# A nanobody against an Enterococcus YokE-like protein

A phenylalanine, the first of an adjacent pair in one loop, is the landmark of this site on the YokE-like PH domain-containing protein from Enterococcus. Nearby lie a serine-rich loop and strands bearing an isoleucine and a glutamate. The binder is a nanobody (VHH) of 119 residues.

Target sequence: MLITKKWMDRLTGPYRSSGMFRCLAESQSLDSISSKVILLIDETKVTILFLNFFQTKVIDHLTYERTVIEEEQVALGGGLSVVWRFSAGRKHWRFRIMKKIIPLGDEQREFLMQLE

Starting nanobody: EVQLVESGGGVVQPGGSLRLSCAASGFTLSRAINYWYRQAAGIERELIASIHINGYIEYVDSVKGRFTISRDNSENTMYLQMNSLRAEDTGLYYCAAKRNTSEGATSYWGQGTLVTVSS

Nothing here is measured in a lab: the structures are predicted, and each effect is judged by how a model rates the interface. Numbering runs sequentially along each chain, not by an antibody scheme, and residues belong to the nanobody unless marked as the target's.

At the start, Tyr35, Leu47 and Glu58 gather around the landmark, target Phe53. Of the nanobody's three binding loops, CDR1 also meets target Ser34, CDR2 reaches target Ile33 and Ile59, and CDR3 lies by target Glu26, Gln28 and Ser29. Each mutant is built from and compared with the baseline, the best design so far, and its mutations carry forward only if it becomes the new baseline.

## CDR2 between the target's loops

The first mutant is p.His52Tyr/p.Ala105Ser. His52 in CDR2 rests against target Asn52 and Ile59, while Ala105 in CDR3 only grazes target Glu26 and Gln28. The mutant is more likely to bind, by the model, and becomes the baseline. Tyr52 keeps the histidine's partners, adds target Ser34 and Phe53, and hydrogen-bonds to the latter's backbone, a bond that Glu58 loses. Tyr56 parts from target Asn52 and Lys57, and Ser105 stays peripheral. The larger ring plausibly fills the space better, though the two mutations are not tested apart.

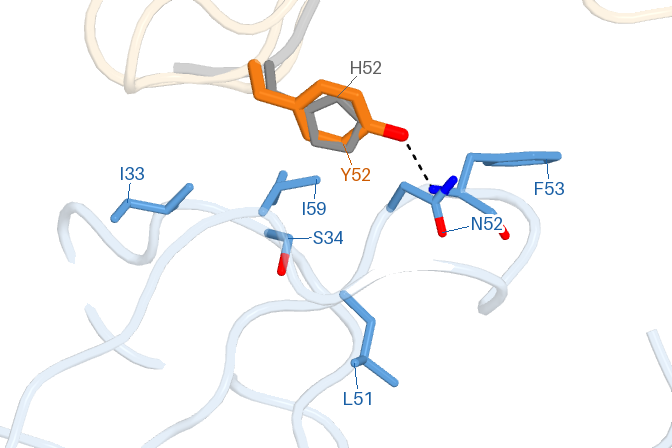
Close-up of p.His52Tyr, with the old side chain gray, the new one orange, and target residues including Ser34, Asn52, Phe53 and Ile59 blue. Each close-up shows one of several predicted models, with close polar atoms joined by dashes; some don't hold up in repeat predictions, and the text doesn't count them.

Next, p.Tyr52Phe removes the hydroxyl from that tyrosine, which bonds to the backbone of target Phe53. The change is computed to be favorable and joins the baseline. Phe52 touches the same neighbors without the hydrogen bond, and Glu58 regains its own bond to that backbone. The ring therefore seems to be the useful part, with the polar role better left to the glutamate.

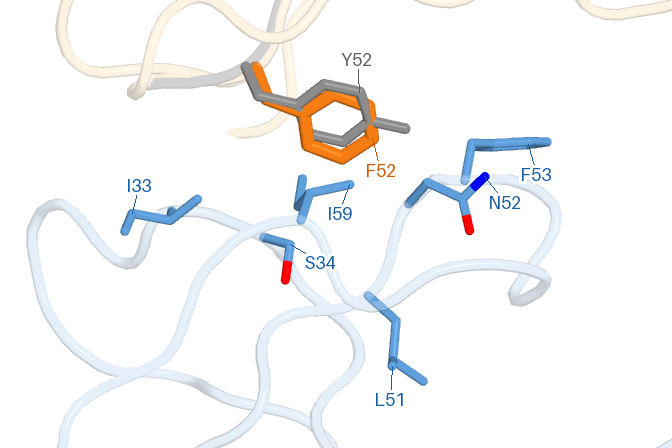
The p.Tyr52Phe mutation among target Ser34, Asn52, Phe53 and Ile59.

In p.Asn54Trp, tryptophan replaces a CDR2 asparagine that leans on target Ile33 and now hydrogen-bonds to the backbone of target Ile59. By the model, this mutant is far less likely to bind. No reliable arrangement of the complex emerges, so its contacts cannot be read. An indole is probably too bulky for a place where a small amide approaches the target's main chain.

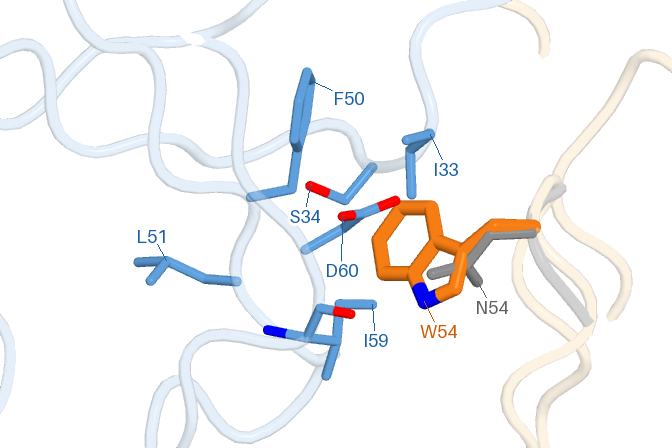
The p.Asn54Trp mutant laid onto the baseline's pose, near target Ile33, Ile59 and Asp60.

## CDR1 and CDR3 along the target's loops

The pair p.Arg31Glu/p.Asn100Ser alters both of these nanobody loops. Arg31 in CDR1 forms a salt bridge with target Asp31, and Asn100 in CDR3 lies against target Gln28 and Ser29, bonding to the serine's backbone. The combination is computed to be strongly unfavorable. Glu31 finds no lasting partner, while Ser100 keeps the backbone bond but packs only against target Gln28. Repulsion between Glu31 and the target aspartate is a likely contributor, although this mutant alone cannot divide the cost.

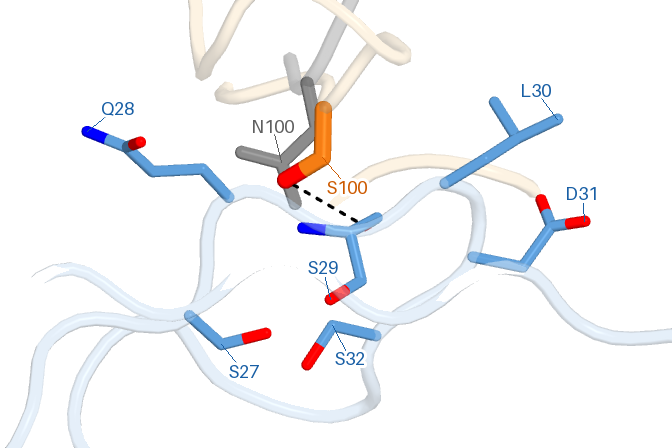
The p.Asn100Ser half of the pair, beside target Ser27 through Ser32.

With p.Lys98Ala, CDR3 exchanges a lysine that makes a salt bridge to target Glu26 and both touches and hydrogen-bonds to target Ser35. The model rates the mutant less likely to bind. Ala98 has no consistent contact with the target, though Asn100 gains a bond to the backbone of target Ser27. Lysine's reach and positive charge presumably suit this acidic spot as a methyl group cannot.

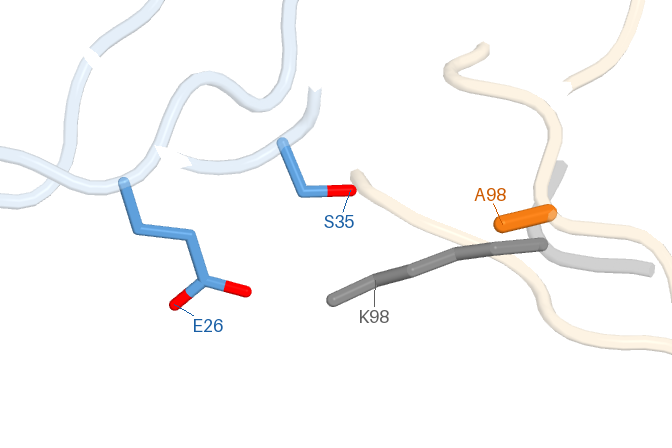
The p.Lys98Ala mutation with target Glu26 and Ser35.

On its own, p.Asn100Ser shortens the side chain that sits against target Gln28 and Ser29. It is computed to be unfavorable. Here Ser100 touches only target Ser29 and makes no backbone bond; Ile53 also leaves target Ile33, and Lys98 loses its bond to target Ser35. Serine appears too short to do everything the amide does. The penalty is milder than with p.Arg31Glu alongside, which suggests that the charge reversal has a cost of its own.

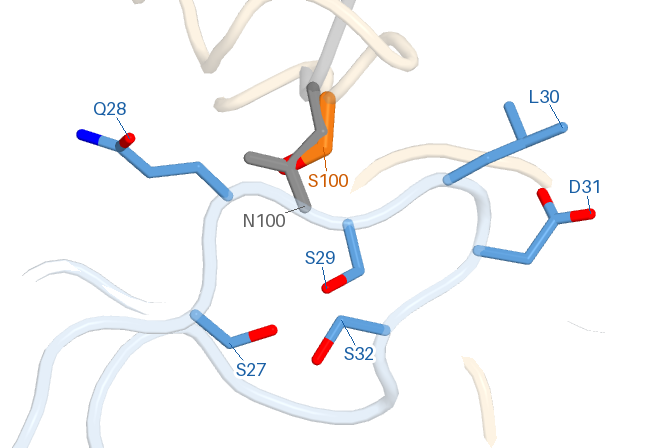
The single mutation p.Asn100Ser beside target Gln28, Ser29 and their neighbors.

The mutant p.Arg31His/p.Thr101Tyr changes the arginine paired with target Asp31 and a CDR3 threonine that brushes target Gln28 and Leu30. Binding becomes less likely, by the model. His31 holds no stable contact, and Tyr101 merely skims target Gln28, while contact with target Ile33 passes from Ile53 to Phe52. Histidine is shorter than arginine and mostly neutral, so the missing salt bridge is a reasonable explanation, though the tyrosine may share responsibility.

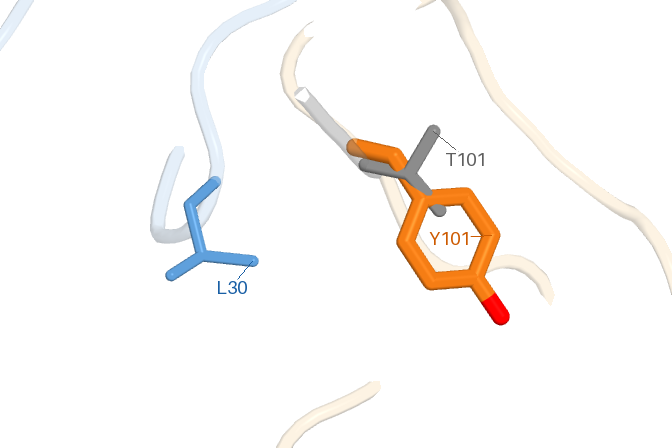
The p.Thr101Tyr mutation next to target Leu30.

In CDR1, p.Tyr35Trp enlarges a ring that sits against target Phe53. The computed effect is unfavorable. Trp35 still meets that phenylalanine, but Asn54 loses its bond to the backbone of target Ile59. The bigger ring may nudge the nanobody enough to disturb CDR2 without gaining a new partner.

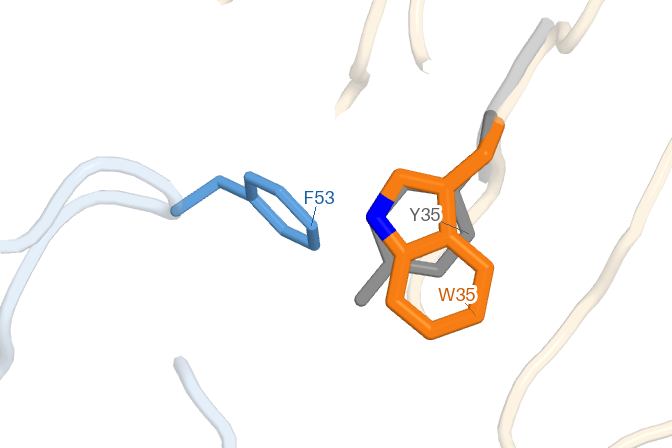
The p.Tyr35Trp mutation against target Phe53.

## CDR2 and CDR3 at the serine-rich loop

In p.Ile53Leu/p.Asn100Asp, one mutation reshapes a CDR2 residue touching target Asp31 and Ile33, and the other puts an acid in place of the amide bonded to the backbone of target Ser29. Together they leave the nanobody much less likely to bind, by the model. The complex cannot be placed with confidence. Aspartate's side chain cannot donate a hydrogen bond and brings negative charge toward a stretch containing target Glu26 and Asp31, which could matter, but the pair does not isolate it.

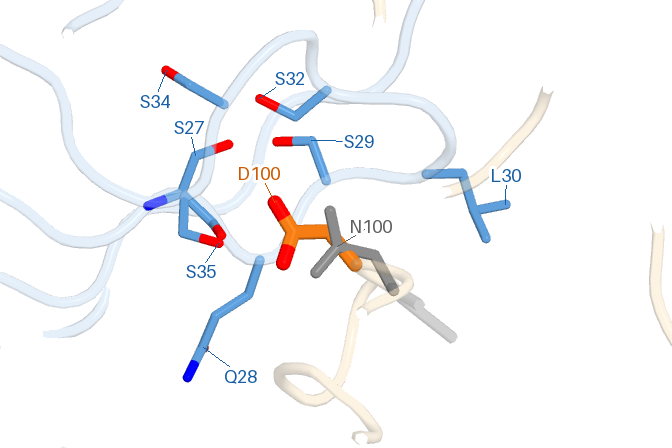
The p.Asn100Asp mutation laid onto the baseline's pose, with target Ser27, Gln28, Ser29 and nearby residues.

The mutant p.Asn100Ser/p.Thr101Ser trims adjacent CDR3 residues: the asparagine against target Gln28 and Ser29, and the threonine at the fringe of target Gln28 and Leu30. It is computed to be highly unfavorable. Both serines keep those neighbors, but the backbone bond to target Ser29 disappears, as does a contact between framework Val60 and target Phe54. The drop exceeds that of p.Asn100Ser alone, so Thr101 seems to contribute in this setting, in a way its light contacts do not explain.

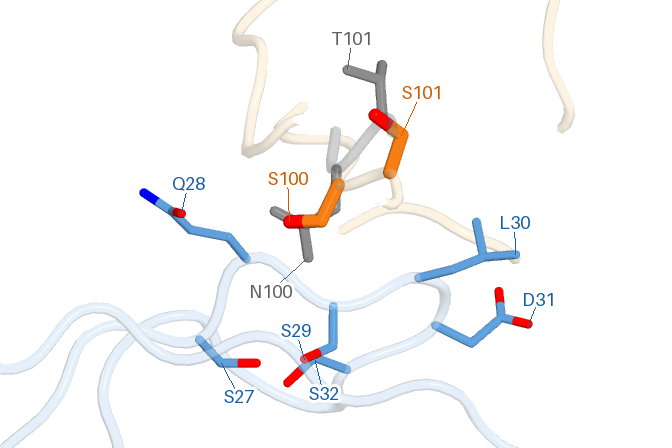
The p.Asn100Ser/p.Thr101Ser pair along target Ser27 through Ser32.

Further along CDR3, p.Gly104Val adds a branched side chain where glycine makes glancing contact with target Gln28 and Arg94. This mutant is less likely to bind, by the model. Val104 settles against nothing on the target, Ile53 loses target Ile33, and Val60 loses target Phe54. Glycine allows backbone angles that valine resists, so a change in loop shape may be spreading across the interface.

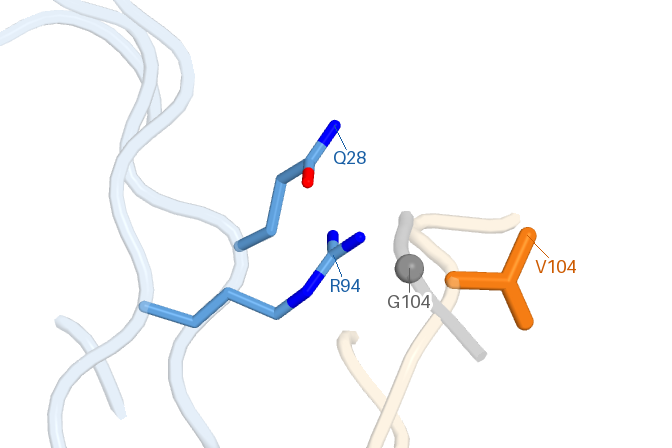
The p.Gly104Val mutation near target Gln28 and Arg94.

The double mutant p.Phe52Ile/p.Asn100Phe takes away the ring among target Ser34, Asn52, Phe53 and Ile59, and installs one in place of the amide beside target Gln28 and Ser29. The computed result is strongly unfavorable. With no trustworthy pose to inspect, lost packing at position 52 and crowding at position 100 both remain possible causes.

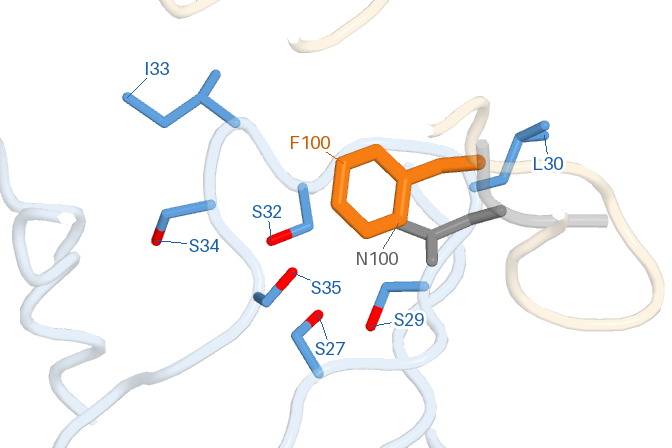
The p.Asn100Phe mutation among target residues including Ser27, Ser29, Ser32 and Ser35.

Taken alone, p.Phe52Ile puts a branched aliphatic side chain where the ring spans target Ser34, Asn52, Phe53 and Ile59. The model finds it far less likely to bind. Ile52 reaches only target Ile33. Some contacts appear elsewhere, including Glu58 against target Phe53, but the Arg31 salt bridge, the Asn54 backbone bond and the packing of Ile53 against target Ile33 all go. The ring seems to seat the wider interface. Since this mutation causes a large drop by itself, the effect of p.Asn100Phe stays unknown.

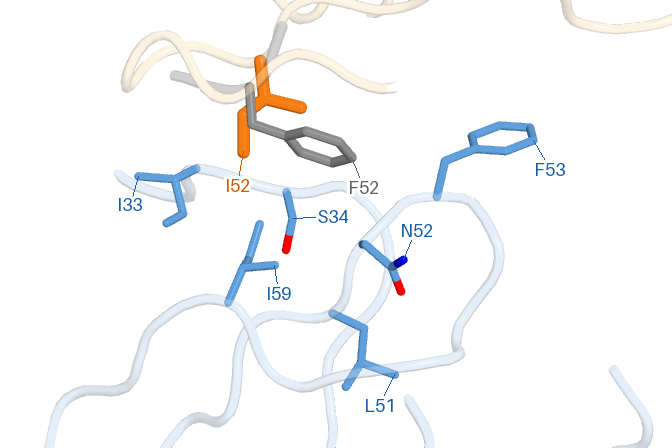
The p.Phe52Ile mutation with target Ile33, Ser34, Asn52, Phe53 and Ile59.

## The flanks of CDR2 and neighboring CDR1

The mutation p.Tyr56Asn swaps a CDR2 ring lying against target Ile59 for a small amide. It is computed to be very unfavorable, and the model gives no dependable pose. Tyrosine likely covers the target's hydrophobic isoleucine in a way that a short polar side chain cannot.

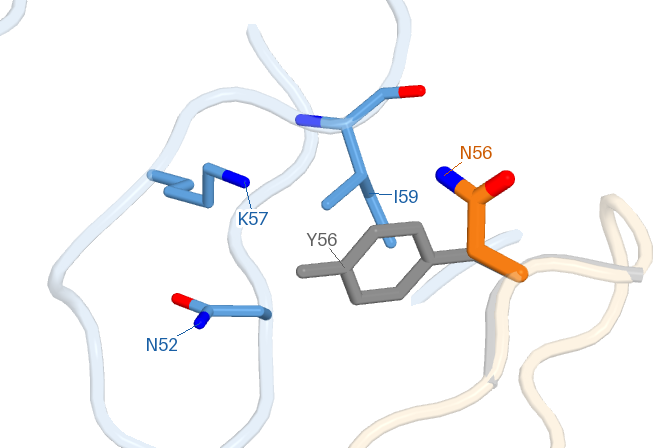
The p.Tyr56Asn mutant laid onto the baseline's pose, by target Asn52, Lys57 and Ile59.

At the end of CDR2, p.Tyr59Gly removes a side chain from a residue in only faint contact with target Phe54. By the model, binding is far less likely. Gly59 has no persistent contact, but so small a loss does not account for the result. The tyrosine may support the nanobody's own fold, which a flexible glycine could loosen.

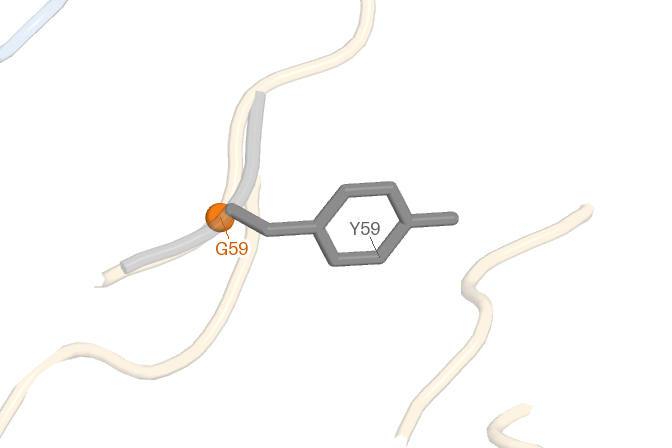
The p.Tyr59Gly mutation, with no target residue close enough to be drawn.

Both mutations in p.Arg31Ser/p.Tyr35Pro fall in CDR1, at the salt bridge to target Asp31 and the ring against target Phe53. The pair is computed to be strongly unfavorable, and its position on the target is left uncertain. Serine lacks the charge, while proline lacks the aromatic ring and constrains the backbone, so either or both could be responsible.

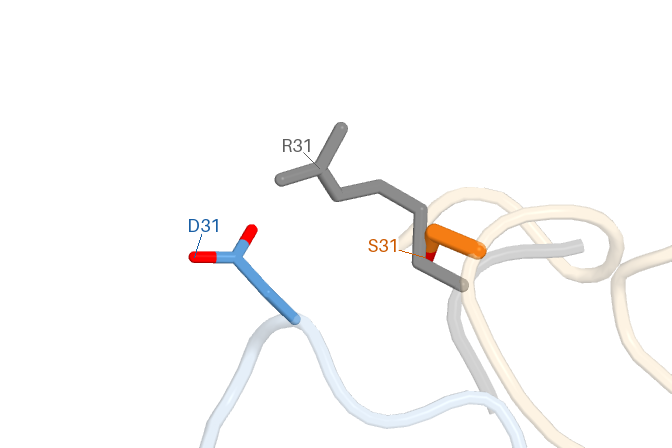
The p.Arg31Ser mutation opposite target Asp31.

With p.Asn54Phe, a phenyl ring replaces the amide that touches target Ile33 and bonds to the backbone of target Ile59. This mutant is much less likely to bind, by the model, and yields no convincing pose. Phenylalanine and tryptophan thus fare alike, suggesting that position 54 needs something small and polar despite the target isoleucines around it.

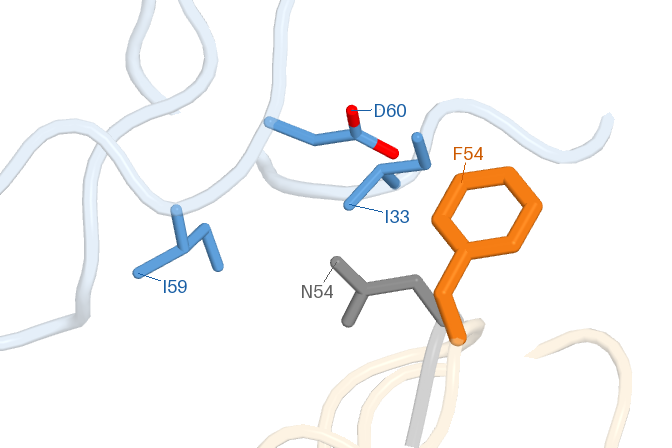
The p.Asn54Phe mutant laid onto the baseline's pose, near target Ile33, Ile59 and Asp60.

The single mutation p.Ile53Leu moves the branch point of the side chain touching target Asp31 and Ile33. It is computed to be favorable, and the mutant becomes the baseline. Leu53 stays against target Asp31, and its packing with target Ile33 gives way to a hydrogen bond between their backbones. Branching farther from the main chain may let the two backbones approach. In hindsight, the penalty of p.Ile53Leu/p.Asn100Asp probably comes from the aspartate or from the combination.

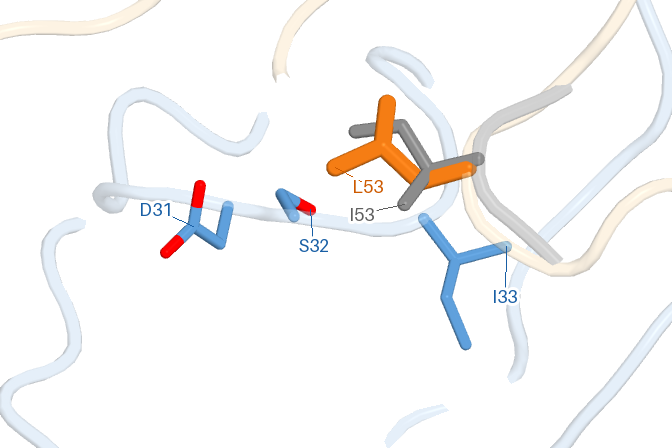
The p.Ile53Leu mutation beside target Asp31, Ser32 and Ile33.

On this baseline, p.Phe52Leu replaces the ring that contacts target Ser34, Asn52, Phe53 and Ile59. The model judges the mutant far less likely to bind. Leu52 touches only target Ile33 and Ser34. Arg31 and Leu53 both lose target Asp31, and Asn54 loses its backbone bond, although Lys98 gains a bond to the backbone of target Ser27 and Ser105 closes on target Gln28. As with isoleucine, hydrophobicity alone appears insufficient without the breadth of a flat ring.

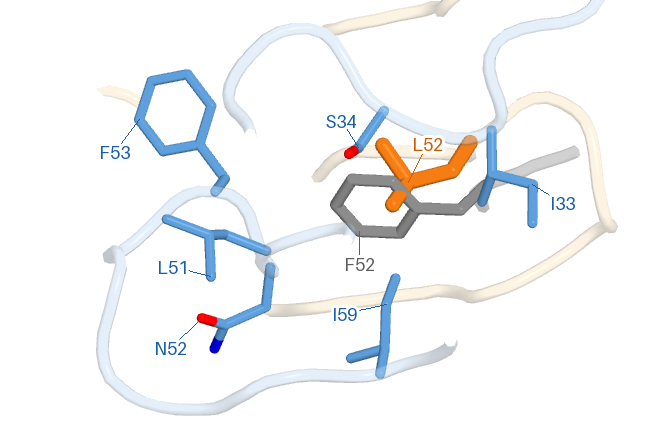
The p.Phe52Leu mutation with target Ile33, Ser34, Asn52, Phe53 and Ile59.

## The whole interface

The best design of the series carries p.His52Phe/p.Ile53Leu/p.Ala105Ser and is far more likely to bind than the start, by the model.

Final nanobody: EVQLVESGGGVVQPGGSLRLSCAASGFTLSRAINYWYRQAAGIERELIASIFLNGYIEYVDSVKGRFTISRDNSENTMYLQMNSLRAEDTGLYYCAAKRNTSEGSTSYWGQGTLVTVSS

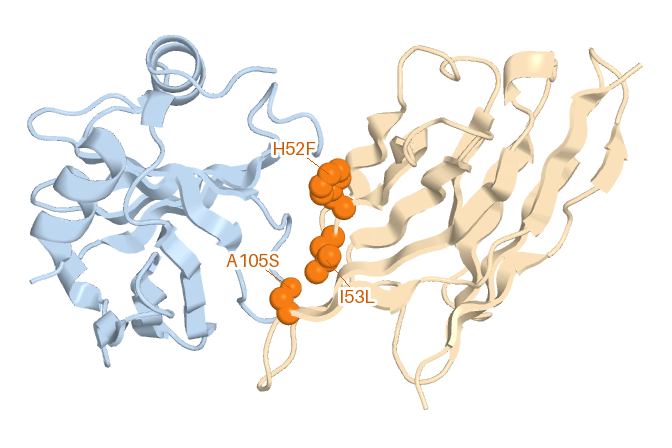
The whole final complex, with the target pale blue, the nanobody pale orange, and side chains that differ from the start as orange spheres.

The predictions favor a binder centered on an aromatic ring at position 52, bridging target Ser34, Asn52, Phe53 and Ile59, with phenylalanine the best of those tried. Around it they favor leucine at 53, whose backbone bonds to that of target Ile33, a compact asparagine at 54 for the backbone of target Ile59, and tyrosines at 56 and 35 against target Ile59 and Phe53, respectively. Leu47, Glu58 and Val60 complete the contact with the target's phenylalanine pair, though none of them is varied.

On the polar side, the predictions favor long, positive side chains at 98 and probably 31, facing target Glu26 and Asp31. They also favor asparagine at 100, which in the final design bonds to the backbone of target Ser27 and Ser29. Tyr59, Gly104 and possibly Thr101 are worth keeping despite their scant contact, whereas Ser105 has no demonstrated benefit of its own.

The changes to avoid, by these predictions, are aliphatic replacements at 52, bulky rings at 54, tryptophan at 35, a small polar residue at 56, serine and probably aspartate at 100, and removal of the positive charges that face the target's acids.